# Fitting a nanobody to Regulator of ribonuclease activity B

The target is Regulator of ribonuclease activity B, or possibly one domain of it: MKDQIRLAQQDTSTIIEELLEDGSDPHALYIIEHHISSQHFDKLEKVAVEAYKLGYEATDPDEDIDDAGNVIIAFDIVTESLLNAELINAQIAEIIALTTQFGVTYDGWGTYFEDGNDNDFDEAELMETLH

The binder is a 123-residue nanobody that starts as: QVQLVETGGGLVQAGGSLRLSCAASGSTYKLRAMGWFRQAPGKEREFVATIRLRGGITYYADSVKGRFTISRDNGKNMVYLQMHSLKPEDTAIYYCAATKGGIGPRESFYDYWGQGTQVTVSS

The site is rich in acidic residues. The nanobody's CDR1 loop lies across target strands carrying Glu33, His35, Asp64 and Asp76, with CDR2 alongside. CDR3 reaches the target's Thr111–Phe113 loop and a helix bearing Glu18, Glu21 and Asp22. Numbering runs sequentially along each chain.

All structures and binding effects here are computed estimates, and none has been tested by experiment. Each round mutates the working design, the best so far, and is compared with it.

## CDR1, CDR2 and the target's strands

Round 1 combines G26A and Y29F. The binder's Gly26 only grazes target Ile65 and Asp67. Its Tyr29 rests against target Ser37, Asp64, Asp66 and Ile72, with backbone hydrogen bonds to His35 and Asp64. The pair is predicted to destabilize the complex. No reliable binding geometry emerges, and either mutation could be responsible.

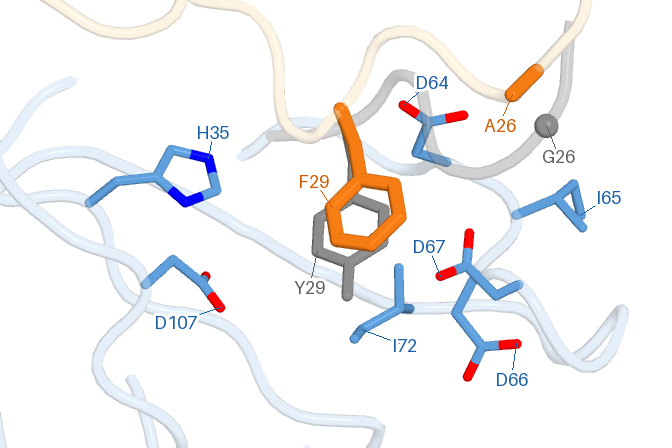
Y29F and G26A near target His35, Asp64, Asp67 and Ile72, with old side chains in gray, new ones in orange and target residues in blue. The close-ups each come from a single predicted structure, whose polar contacts are dashed; some don't hold up in repeat predictions, and the text doesn't count them.

Round 2 tries Y29L alone, replacing the ring that lies on target Asp64, Asp66 and Ile72. This is predicted to destabilize the complex, and the binder's placement is again uncertain. A shorter, branched side chain may cover this surface less well.

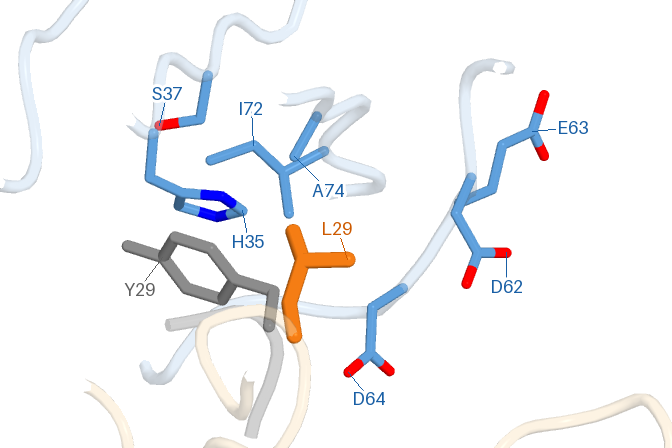
Y29L beside target His35, Ser37, Asp64 and Ile72.

Round 3 makes R32P in CDR1. Arg32 forms salt bridges with target Glu33 and Asp76, hydrogen-bonds to the backbone of Glu33 and Gly108, and leans on Trp109 and Gly110. Proline is predicted to destabilize the complex. There is no dependable model to inspect, but proline has no charge to offer those acids and may also distort the loop.

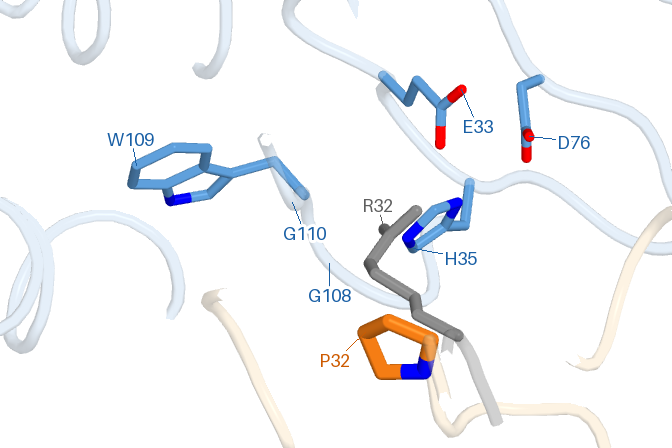
R32P with target Glu33, Asp76, Trp109 and Gly110.

Round 4 pairs R32Y with R52H in CDR2, changing two arginines that both form salt bridges with target Glu33. Together they are predicted to destabilize the complex, which has no well-defined arrangement. Removing so much positive charge from an acidic patch is a plausible cause, though the mutations cannot be judged separately.

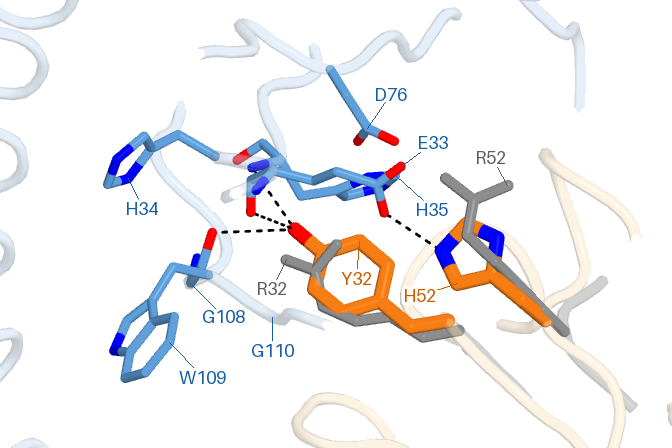
R32Y and R52H around target Glu33, His35 and Asp76.

Round 5 changes only Arg52, partner of target Glu33, with R52K. Predicted stability is essentially unchanged. Lysine keeps the salt bridge, which probably explains the tie, and the binder's Lys30 picks up contact with target Asp107. The working design keeps Arg52.

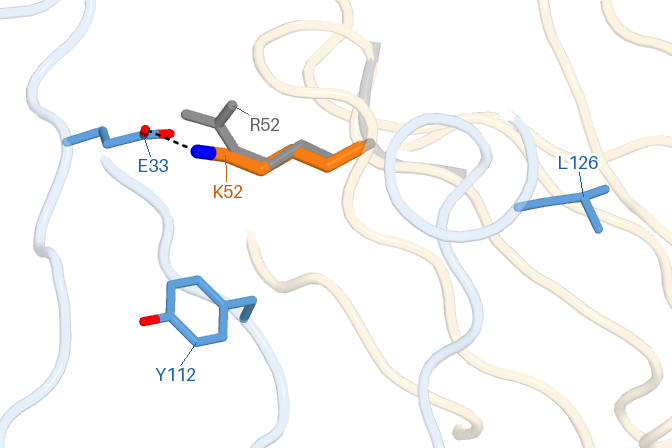
R52K near target Glu33, Tyr112 and Leu126.

Round 6 joins Y29F to T58Y. Tyr29 sits on the target surface around Asp64 and Ile72, while Thr58 in CDR2 has no consistent contact. The combination is predicted to destabilize the complex and yields no trustworthy placement. Both Phe29 variants lack the tyrosine hydroxyl, but each carries a second mutation, so its role stays open. The starting sequence remains the working design.

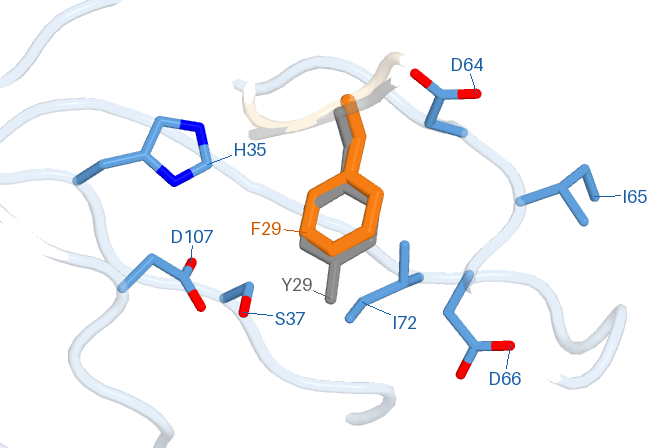
Y29F among target His35, Asp64, Asp66 and Ile72.

## The target's Trp109–Phe113 stretch and nearby Glu33

Round 7 introduces G102H in CDR3, where glycine just brushes target Thr111. The mutation is predicted to stabilize the complex strongly and enters the working design.

His102 nestles against target Ile15, Trp109 and Gly110 and hydrogen-bonds to the backbone of Thr111. It seems to fill space that glycine leaves empty, with a ring that supplies both a flat packing face and polar nitrogens. Elsewhere, the binder's Gln1 and Ser27 gain hydrogen bonds to target Asp67 and its Lys30 meets Asp107, while its Pro105 loses contact with Asp22.

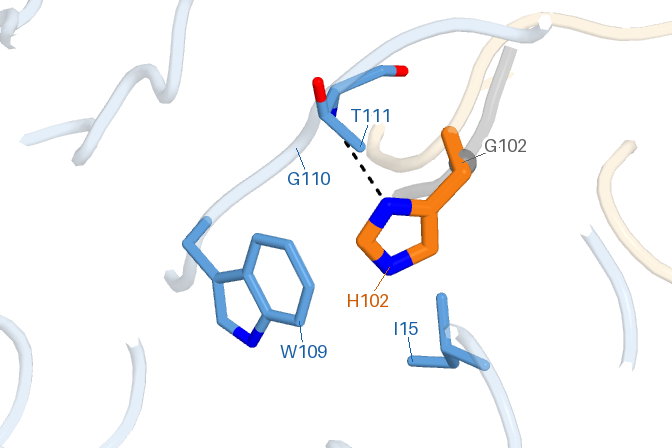
G102H with target Ile15, Trp109, Gly110 and Thr111.

Round 8 tests R52H alone. In the working design, Arg52 forms its salt bridge with target Glu33 and also touches Leu126. Histidine is predicted to stabilize the complex and is carried forward.

His52 hydrogen-bonds to Glu33. Since lysine merely matched arginine, a compact hydrogen-bonding group may suit this spot better than a long charged one, at least while the binder's Arg32 still pairs with Glu33. That casts suspicion on R32Y in round 4, although that design also lacked His102.

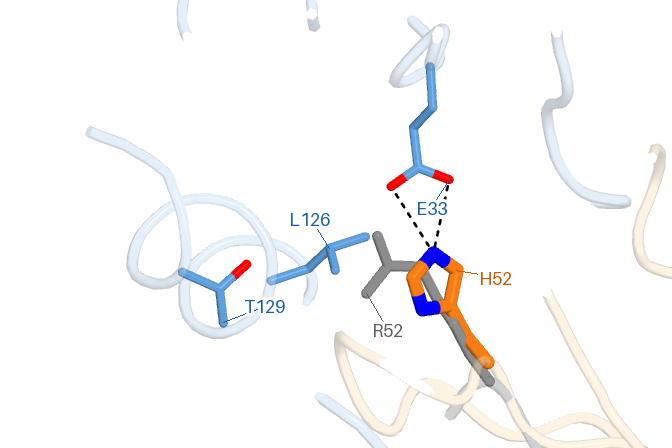
R52H near target Glu33, Leu126 and Thr129.

Round 9 makes I103F in CDR3. Ile103 lies against target Tyr112 and forms backbone-to-backbone hydrogen bonds with Thr111 and Phe113. The swap is predicted to destabilize the complex and is set aside. Phe103 keeps these interactions and adds packing on Thr111, and the binder's Ile57 reaches Tyr112, so the contacts do not explain the loss.

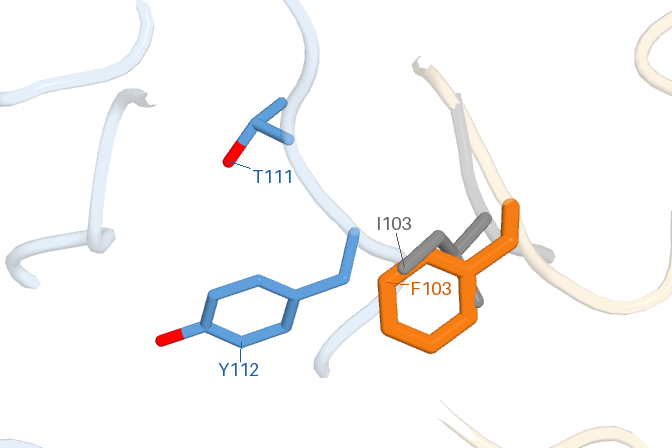
I103F against target Thr111 and Tyr112.

## Tyr29 and the flanks of the site

Round 10 combines Y29L with F109H. Tyr29 still spans target Ser37, Asp64, Asp66 and Ile72, while the binder's Phe109 in CDR3 covers Glu18 and Leu19 on the target helix. A large destabilization of the complex is predicted.

Leu29 shifts toward target Asp62 and Ala74 and loses the backbone hydrogen bonds to His35 and Asp64. The binder's Ser27 also lets go of Asp66 and the Asp67 backbone. His109 stays on Leu19 and hydrogen-bonds to Glu18, but its own effect cannot be separated out.

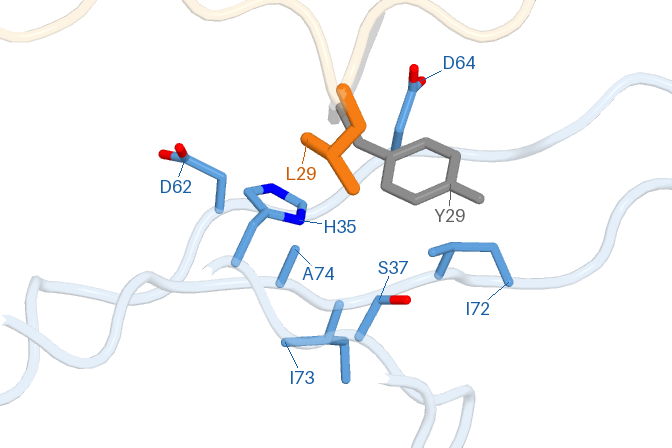
Y29L with target His35, Asp62, Asp64, Ile72 and Ala74.

Round 11 applies Y29L alone to the same working design, removing the ring from target Asp66 and Ile72. This too is predicted to destabilize the complex severely.

Leu29 contacts target Asp62, Asp64 and Ala74. It keeps the backbone hydrogen bond to Asp64 but loses the one to His35, and the binder's Ser27 suffers the same losses as before. Leucine alone is enough for a large penalty, suggesting that tyrosine helps position the surrounding CDR1 backbone.

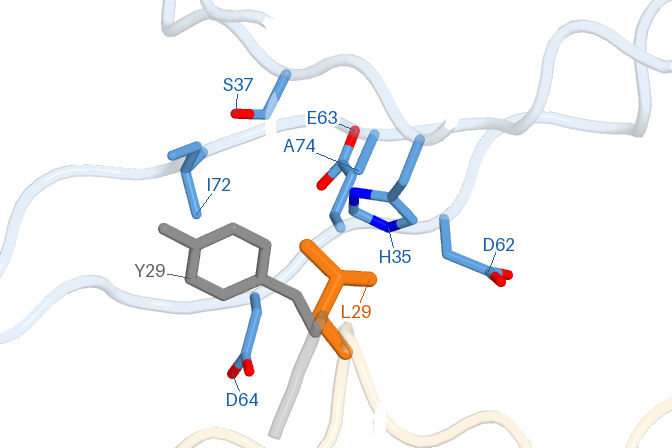
Y29L beside target His35, Asp62, Asp64 and Ala74.

Round 12 couples Y29L with T58H. Tyr29 has its usual contacts around target Asp64, and Thr58 now skims target Asn119, Asp120 and Phe121. The pair is predicted to destabilize the complex, though less than Y29L alone, and the working design stands.

Leu29 again lacks the bond to target His35, and the binder's Ser27 again loses contacts. His58 approaches the target only loosely, so its contacts do not account for the milder penalty.

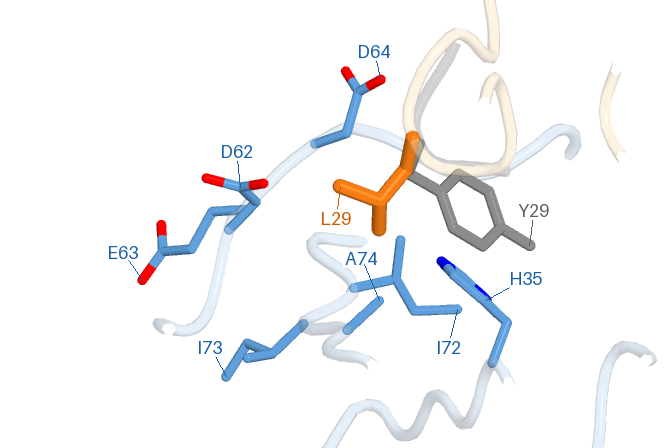
Y29L among target His35, Asp62, Asp64, Ile72 and Ala74.

Round 13 brings together T58H and I103F. Thr58 sits loosely near target Asp120, and Ile103 lies along Thr111–Phe113. This pair is predicted to stabilize the complex, and both mutations join the working design.

His58 now rests on target Asp120 and hydrogen-bonds to its backbone, while Phe103 makes the contacts seen in round 9. The binder's Tyr59 gains a hydrogen bond to target Asp115, and its Arg32 gains one to the Glu33 backbone. Because I103F alone was unfavorable, His58 makes the difference in this setting, perhaps by securing CDR2 against the target's loop. Whether it needs Phe103 is unknown, since T58H is never tried alone.

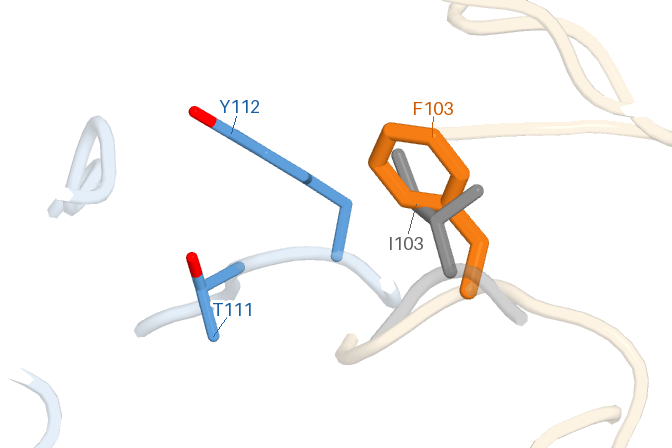
I103F alongside target Thr111 and Tyr112.

## The acidic helix and Asp64

Round 14 makes R106K in CDR3. Arg106 lies along the target helix, forming salt bridges with Glu18, Glu21 and Asp22. Despite preserving the charge, the mutation is predicted to destabilize the complex sharply and is not kept.

Lys106 engages only Asp22. Arginine's broad guanidinium group can bridge neighboring carboxylates, which lysine's compact amine probably cannot do here. The binder's Ser27, Thr28 and Tyr59 also lose hydrogen bonds, and a few new contacts elsewhere do not compensate.

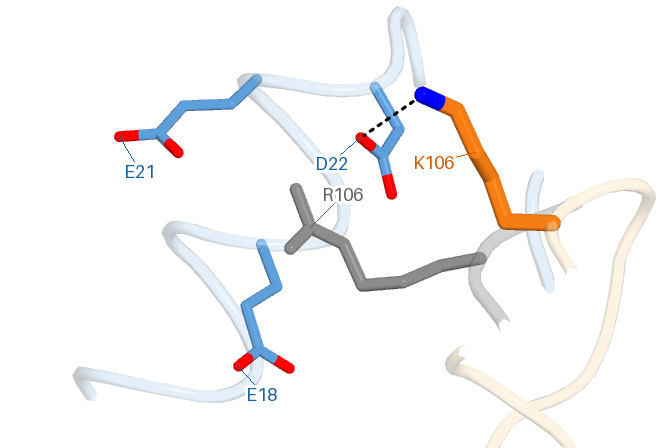
R106K facing target Glu18, Glu21 and Asp22.

Round 15 tries T28K in CDR1. Thr28 hydrogen-bonds to target Asp64 through both its backbone and its side chain. The predicted effect on stability is about neutral, so Thr28 stays.

Lys28 keeps only the backbone bond and forms no salt bridge, despite the acid next to it. New packing by the binder's Tyr29 on target His35, and by its Arg54 on Thr59 and Thr129, may offset the lost bond.

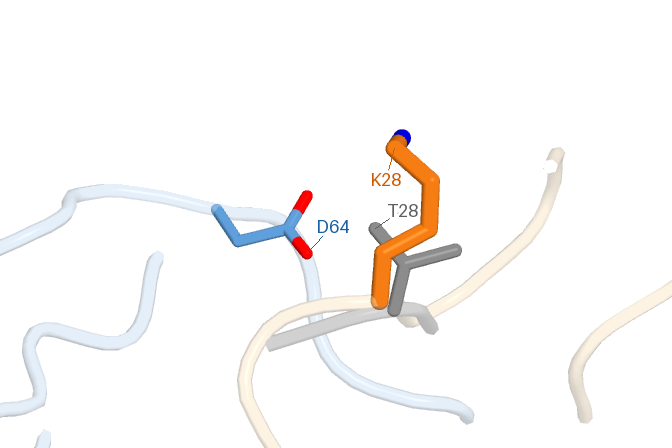
T28K next to target Asp64.

## The whole interface

The best design overall comes from round 13 and carries R52H, T58H, G102H and I103F. Its interface is modeled with confidence, and it is predicted to form a far more stable complex than the starting nanobody.

Its sequence is: QVQLVETGGGLVQAGGSLRLSCAASGSTYKLRAMGWFRQAPGKEREFVATIHLRGGIHYYADSVKGRFTISRDNGKNMVYLQMHSLKPEDTAIYYCAATKGHFGPRESFYDYWGQGTQVTVSS

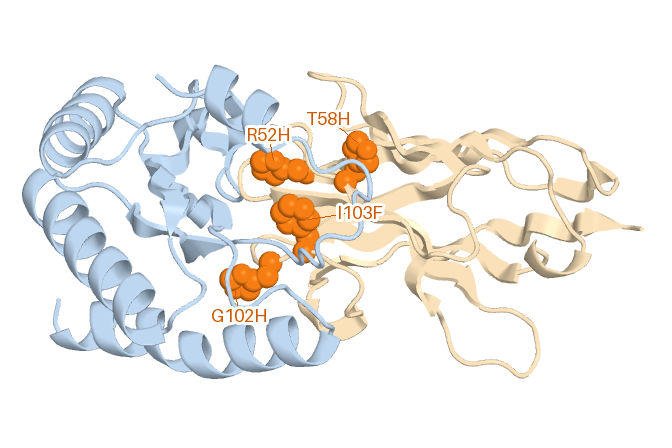
The whole final complex, with the target in pale blue, the binder in pale orange and side chains that differ from the start as orange spheres.

## What this target wants

In CDR1, the predictions favor tyrosine at binder position 29, against target Asp64, Asp66 and Ile72, and arginine at 32, between target Glu33 and Asp76. They disfavor leucine at 29 and proline at 32. Phe29 and Tyr32 appear only in unfavorable pairs. Position 28 accepts threonine or lysine.

In CDR3, they favor histidine over glycine at 102, packing against target Ile15 and Trp109 and bonding to the Thr111 backbone. Position 106 calls for arginine to span the acidic helix, where lysine is a poor substitute. Position 103 pairs its backbone with the target's with either isoleucine or phenylalanine, but phenylalanine is favored only in company with His58.

In CDR2, the models prefer histidine at 52, bonded to target Glu33, and support histidine at 58, beside target Asp120, when Phe103 is present. Acidic as this target is, positive charge alone does not secure a predicted gain: each side chain also needs the shape and reach to fit its part of the surface.